# Design review: a minibinder for a Bifidobacterium Abi-like protein

The target was an Abi-like protein from Bifidobacterium.

Target sequence: MDENDTPQLRPYPQHPPKSLDDLSAKLIDNGLSGISRELLERRIEQVGYFRLKGYWYPFLTPVSEQSAKRSLPFRQDVQFKDIWDRYLFDQELRMLVFDGIVTIEIYLKSFLAHELSVFGGEFGYMTREGLPGLSYDDHLACLSSLRSTFTKSNLPYLRHFRSTYSDPLPPYWMIVGCLSYGTLKENFYQGAPDHIKRKLATRLHIFNPTRIPPYAATPKSSPIGLRLSGRPGT

Starting 72-residue minibinder: KKLKELIEKIFDFILEEYKKKYIKFVKKYGKNYSDEEIEEKFKEKMKSPENKETLKELKEFLEKLDKYFIKN

All structures were computer models, and every effect on binding was predicted from their interfaces rather than measured.

## 1. Y29K and K67D

Y29, on the binder's first helix, lay against target D85 and hydrogen-bonded to it. K67, on the third helix, had no consistent contact. The predicted verdict was an equivalent binder, so the starting sequence remained the working design.

K29 formed salt bridges with target D82 and D85 but also approached target K81, while D67 stayed out of the interface. The new attraction may have been offset by that repulsion and the lost hydrogen bond.

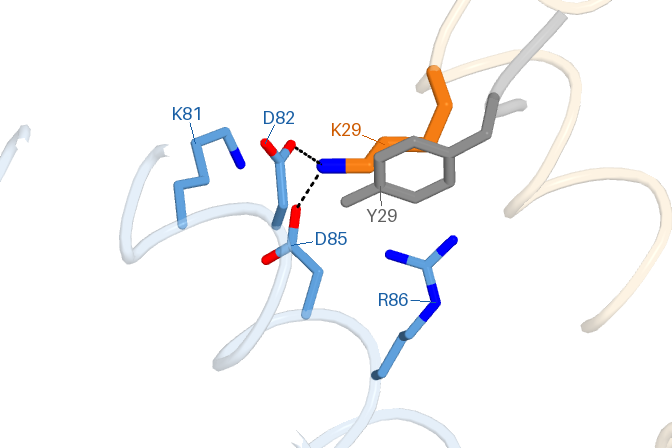
Y29K near target K81, D82, D85 and R86, with the old side chain in gray, the new one in orange and target residues in blue. Each close-up shows one of several predicted models, with close polar atoms joined by dashes; the text goes by what most predictions agree on, which may be fewer bonds.

## 2. Y68D

Y68, near the end of the third helix, rested against target Y181 and K185. With Y68D in place, the binder was predicted to outperform the working design by a wide margin, and the swap was kept.

D68 hydrogen-bonded to target Y181 and stayed against K185. A short carboxylate probably suited this spot better than a bulky ring, since it could accept the tyrosine's hydrogen bond while sitting beside a positive charge.

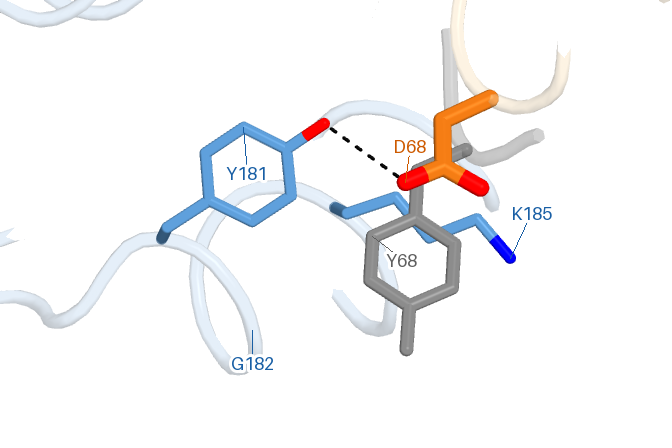
Y68D beside target Y181, G182 and K185.

## 3. I10V and K45E

I10, on the first helix, only grazed target I104 and P209. K45, on the second, touched target F89 and formed a salt bridge with D90. For predicted binding, the pair was beneficial, and both swaps were carried forward.

V10 made the same faint contacts. E45 paired with target R86, although it sat near the like-charged D90, and binder K21 regained a salt bridge with target E92. The change of charge partner may have helped, but neither swap was tested alone.

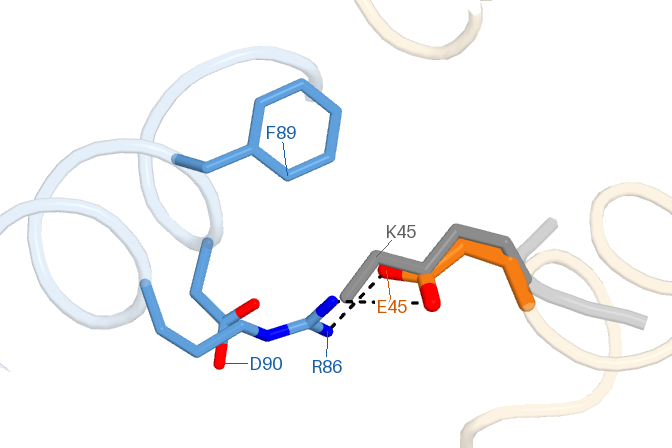
K45E among target R86, F89 and D90.

## 4. E50R and D68N

E50, on the third helix, formed a salt bridge with target R94 and lay near D90. D68 hydrogen-bonded to target Y181 and, in the working design's model, also formed a salt bridge with K185. In the predictions, this candidate looked like a large step backward, and it was dropped.

R50 lost its salt bridge and approached another positive residue, target R51. N68 still touched K185 but had neither the charge pairing nor the hydrogen bond. Either swap could have caused the decline.

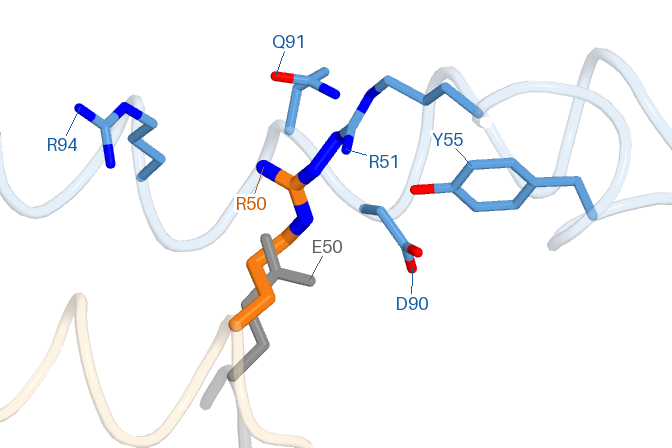
E50R with target R51, Y55, D90, Q91 and R94.

## 5. K64M and D68E

K64, on the third helix, leaned on target Y181, a turn away from D68 and its bonds to target Y181 and K185. The predicted verdict was a severely impaired binder, and neither swap was kept.

M64 preserved the contact with Y181. E68 touched K185 but made neither of the aspartate's polar bonds, despite having the same charge. Its extra methylene plausibly put the carboxylate out of position, though K64M may have contributed.

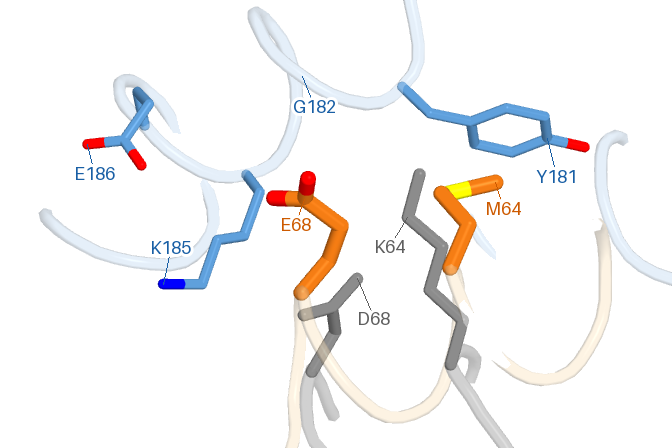
D68E and K64M near target Y181, G182, K185 and E186.

## 6. L6F and L65V

L6, on the first helix, only brushed target L204 and F207. L65, on the third, lay against target I104 and L108. With both swaps in place, the candidate was predicted to outperform the working design, and it took over that role.

F6 settled against target I104, L204 and F207, while V65 kept I104 and traded L108 for Y181. Binder V10 also came into firmer contact with target I104 and F207. The larger ring seemed to fill this hydrophobic patch better, perhaps helped by the smaller valine, but their effects were not separated.

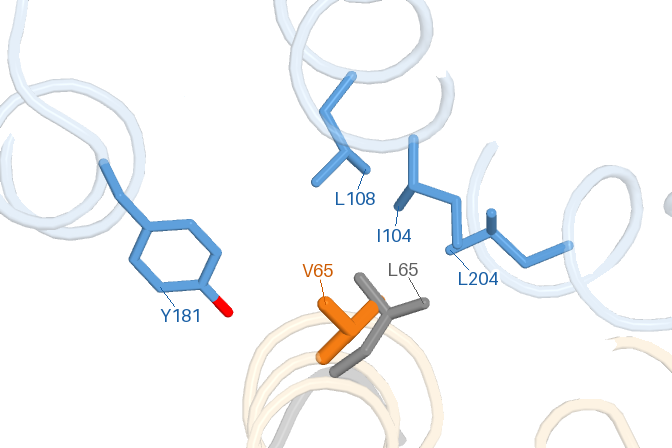
L65V among target I104, L108, Y181 and L204.

## 7. I7L

I7, on the first helix, had no lasting contact with the target. As far as predicted binding went, I7L was neutral, and the working design stood.

L7 also stayed clear of the target. Binder V65 lost its contact with target I104, but exchanging similar side chains outside the interface apparently mattered little.

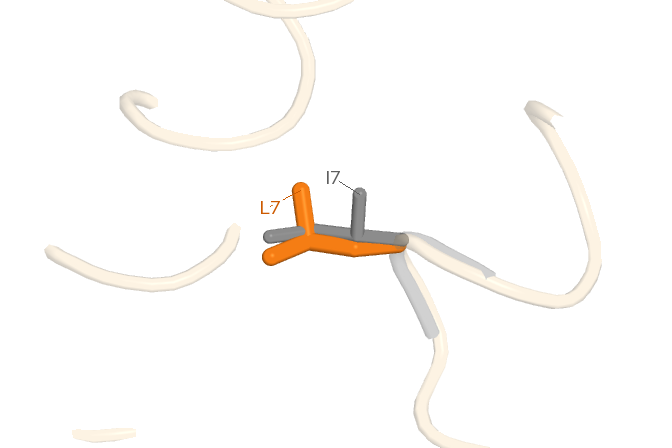
I7L, with no target residue close enough to be drawn.

## 8. K1M and Y18A

K1, at the binder's N-terminus, made no regular contact. Y18, on the first helix, nestled among target F89, E92, L93 and L96. This candidate looked like a major setback in the predictions and was discarded.

Neither M1 nor A18 engaged the target, and the binder took up a different pose. The likelier cause was Y18A, since a methyl group could not cover the largely hydrophobic surface under the ring, although the swap was not isolated.

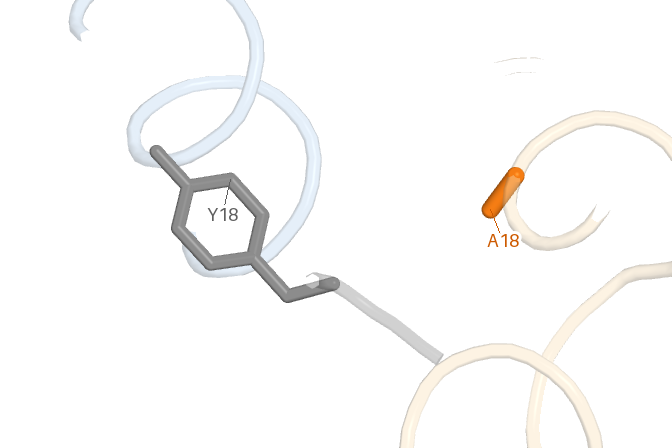
Y18A, with the earlier binder overlaid on this candidate's pose and no target residue near enough to be drawn.

## 9. K2T and S48N

K2 lay in the N-terminal loop and S48 in the loop before the third helix, and neither held a contact with the target. The predicted verdict was an equivalent binder, leaving the working design unchanged.

T2 and N48 were just as uninvolved, which probably explained the tie. Binder I14 and Y29 picked up contacts with target L96 and D85, respectively, without clear benefit.

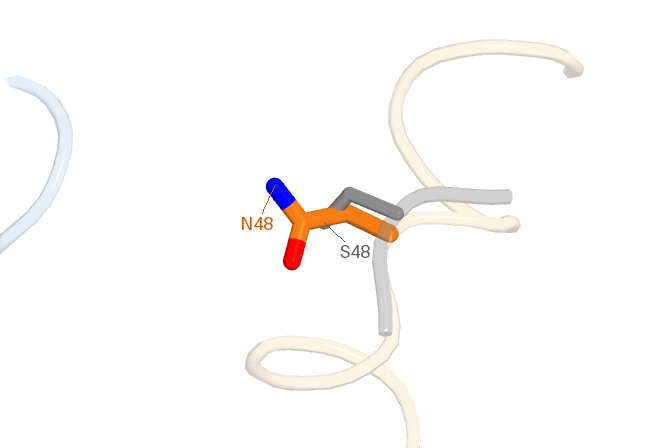
S48N, with no target residue within drawing range.

## 10. K1M and K2T

Both N-terminal lysines were free of stable contact with the target. With the two replaced, the binder was predicted to underperform the working design, so the swaps were not retained.

M1 reached target H205, while T2 stayed free. The pose shifted: binder F6 lost target L204 and F207, and binder V10 lost F207. The new contact at the tip seemed a poor trade for that hydrophobic packing, though the contacts did not reveal why the binder moved.

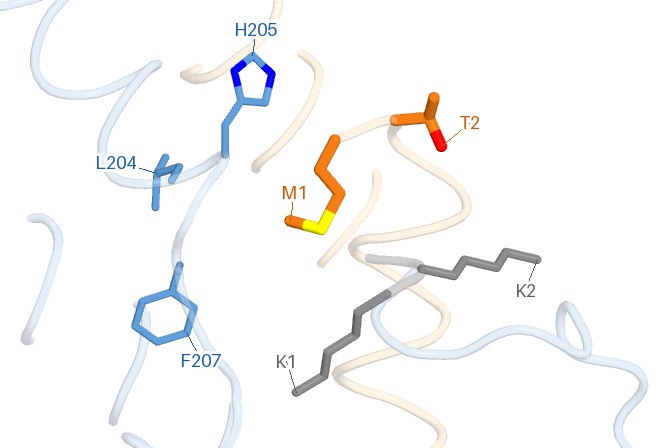
K1M and K2T near target L204, H205 and F207, with the earlier binder overlaid on this candidate's pose.

## 11. F25Y

F25, on the first helix, lay across target D85, R86 and F89. For predicted binding, F25Y was neutral, and it was not adopted.

Y25 touched the same residues, and its hydroxyl found no hydrogen-bond partner on the target. The ring common to both side chains probably did the work.

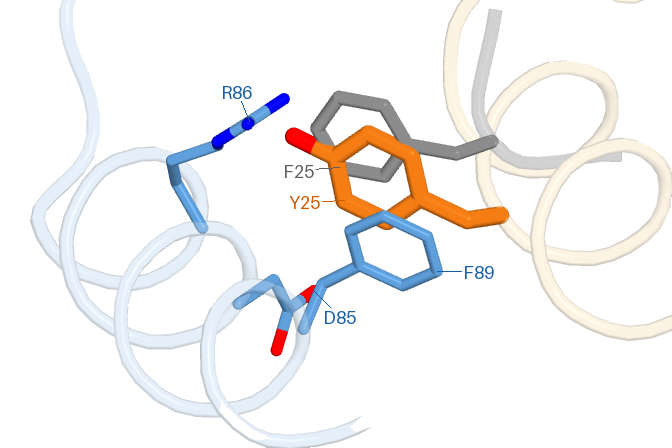
F25Y against target D85, R86 and F89.

## 12. L55I

L55, on the binder's third helix, touched target L93. The L55I candidate looked like a wash in the predictions, and leucine stayed.

I55 made the same contact, suggesting that a hydrophobic side chain of this size served equally well with either branching pattern.

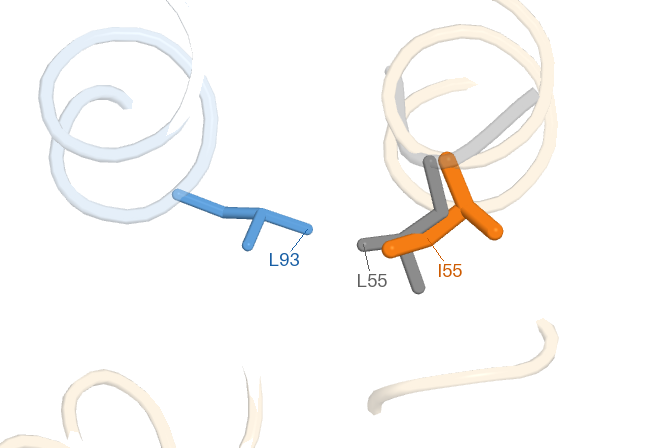
L55I beside target L93.

## 13. K1M and N51I

Binder K1 had no persistent contact, while N51, early in the third helix, rested on target L93. The predicted verdict was again an equivalent binder, and the working design was retained.

M1 stayed off the target, and I51 touched L93 as the asparagine had, so the added hydrophobicity found no new partner. K1M appeared tolerable here, which strengthened the suspicion that Y18A had caused the drop in candidate 8.

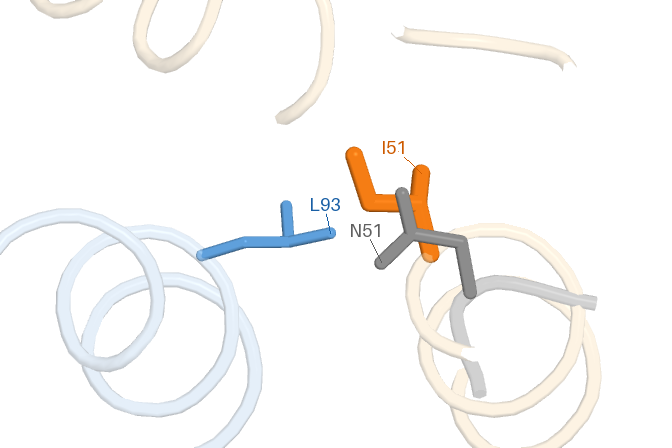
N51I next to target L93.

## 14. F61Q

F61, in the middle of the third helix, contacted target I101, I104, E105 and Y181. With F61Q in place, the binder was predicted to fall short of the working design, and phenylalanine was kept.

Q61 held on to I101 alone, and binder V10 lost target F207. A flexible, polar side chain apparently could not replace the broad nonpolar face of the ring.

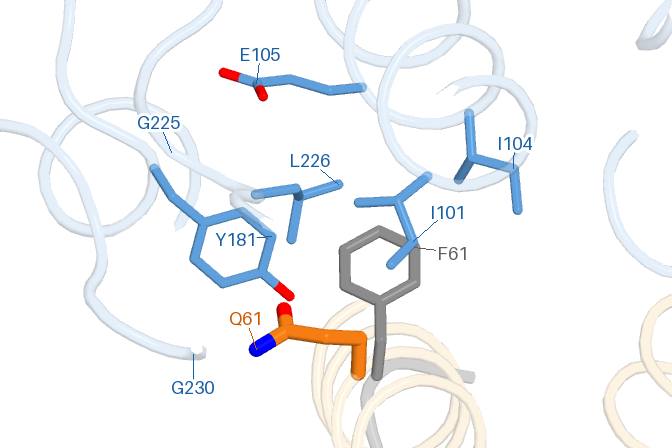
F61Q with target I101, I104, E105 and Y181 among the surrounding residues.

## 15. V10L and F69W

V10, on the first helix, touched target I104 and F207. F69, at the end of the third, sat among target L108, Y181, K185, Y189 and L200. As far as predicted binding went, the pair was detrimental, and it was set aside.

L10 kept I104 and exchanged F207 for P209. W69 retained the old contacts, added target L112, L184 and L204, and hydrogen-bonded to Y181. These gains did not explain the decline. Enlarging both side chains may have crowded the interface, but neither could be singled out.

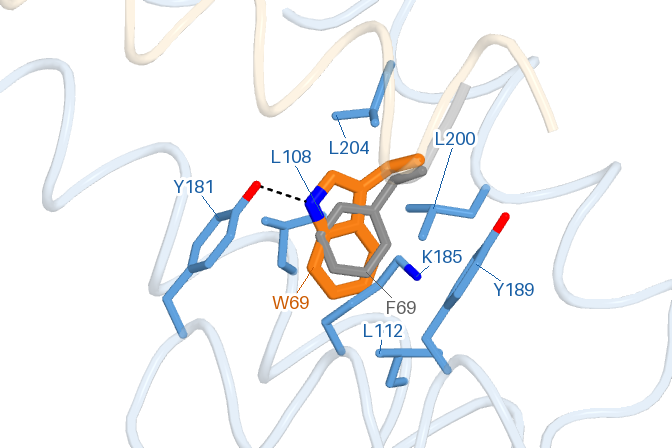
F69W surrounded by target L108, L112, Y181, K185, Y189, L200 and L204.

## 16. E50K

By this stage, binder E50 no longer had a dependable contact with the target. In the predictions, E50K looked like a wash, and it was not taken forward.

K50 only skimmed target Y55, so the charge reversal probably had little to act on. This pointed toward D68N as the costlier swap in candidate 4, though only tentatively, since that candidate had used arginine and E50 had then held a salt bridge.

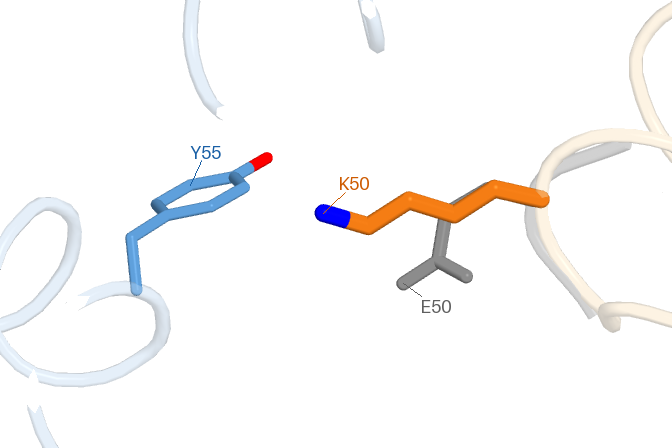
E50K near target Y55.

## 17. E50K and N51I

At the start of the binder's third helix, E50 lacked a stable partner and N51 touched target L93. The predicted verdict was an equivalent binder, and the working design stayed as it was.

K50 again grazed target Y55, and I51 kept the contact with L93. Both swaps had appeared in neutral candidates before, and combining them revealed no sign of cooperation.

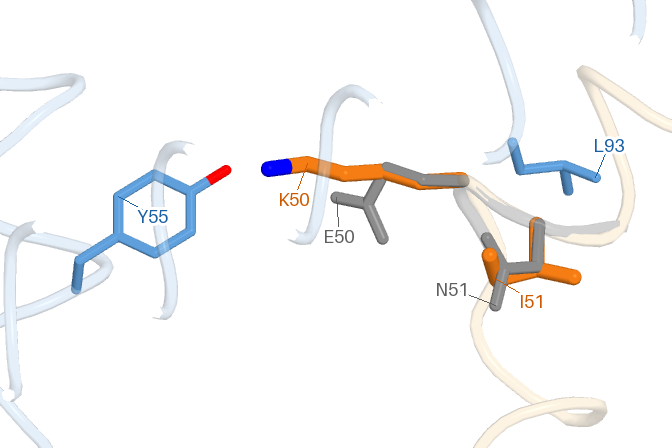
E50K and N51I with target Y55 and L93.

## The best design and what the target wants

The best design was candidate 6, which carried L6F, I10V, K45E, L65V and Y68D. It was predicted to bind far better than the starting sequence, and its interface was modelled with confidence.

Final sequence: KKLKEFIEKVFDFILEEYKKKYIKFVKKYGKNYSDEEIEEKFKEEMKSPENKETLKELKEFLEKVDKDFIKN

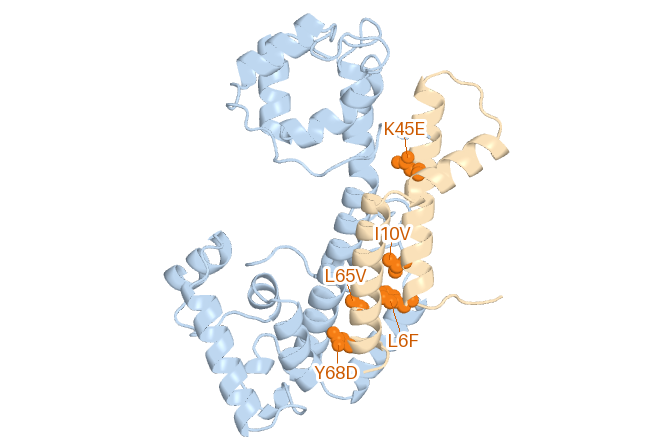
The whole final complex, with the target in pale blue, the binder in pale orange and the side chains that differ from the start as orange spheres.

The predictions favored hydrophobic coverage from the binder's first and third helices. Aromatic rings suited position 18, over target F89, L93 and L96, and position 61, over target I101, I104 and Y181. The best design also covered the patch around target I104, L204 and F207 with F6 and the smaller V10 and V65, and placed F69 against target L108, Y189 and L200. Position 25 accepted phenylalanine or tyrosine, and position 55 leucine or isoleucine.

The clearest polar preference was for aspartate at binder position 68, hydrogen-bonded to target Y181 and close to K185. It beat tyrosine directly, and candidates carrying asparagine or glutamate fared much worse, though each included another swap. Glutamate at position 45, facing target R86, had weaker support.

The predictions argued against removing the rings at binder positions 18 and 61, enlarging positions 10 and 69 together, or replacing both N-terminal lysines at once. The swaps tried at positions 7, 29, 48, 51 and 67 offered no expected gain. Overall, the models favored well-fitted nonpolar side chains and a precisely placed carboxylate over simply adding contacts.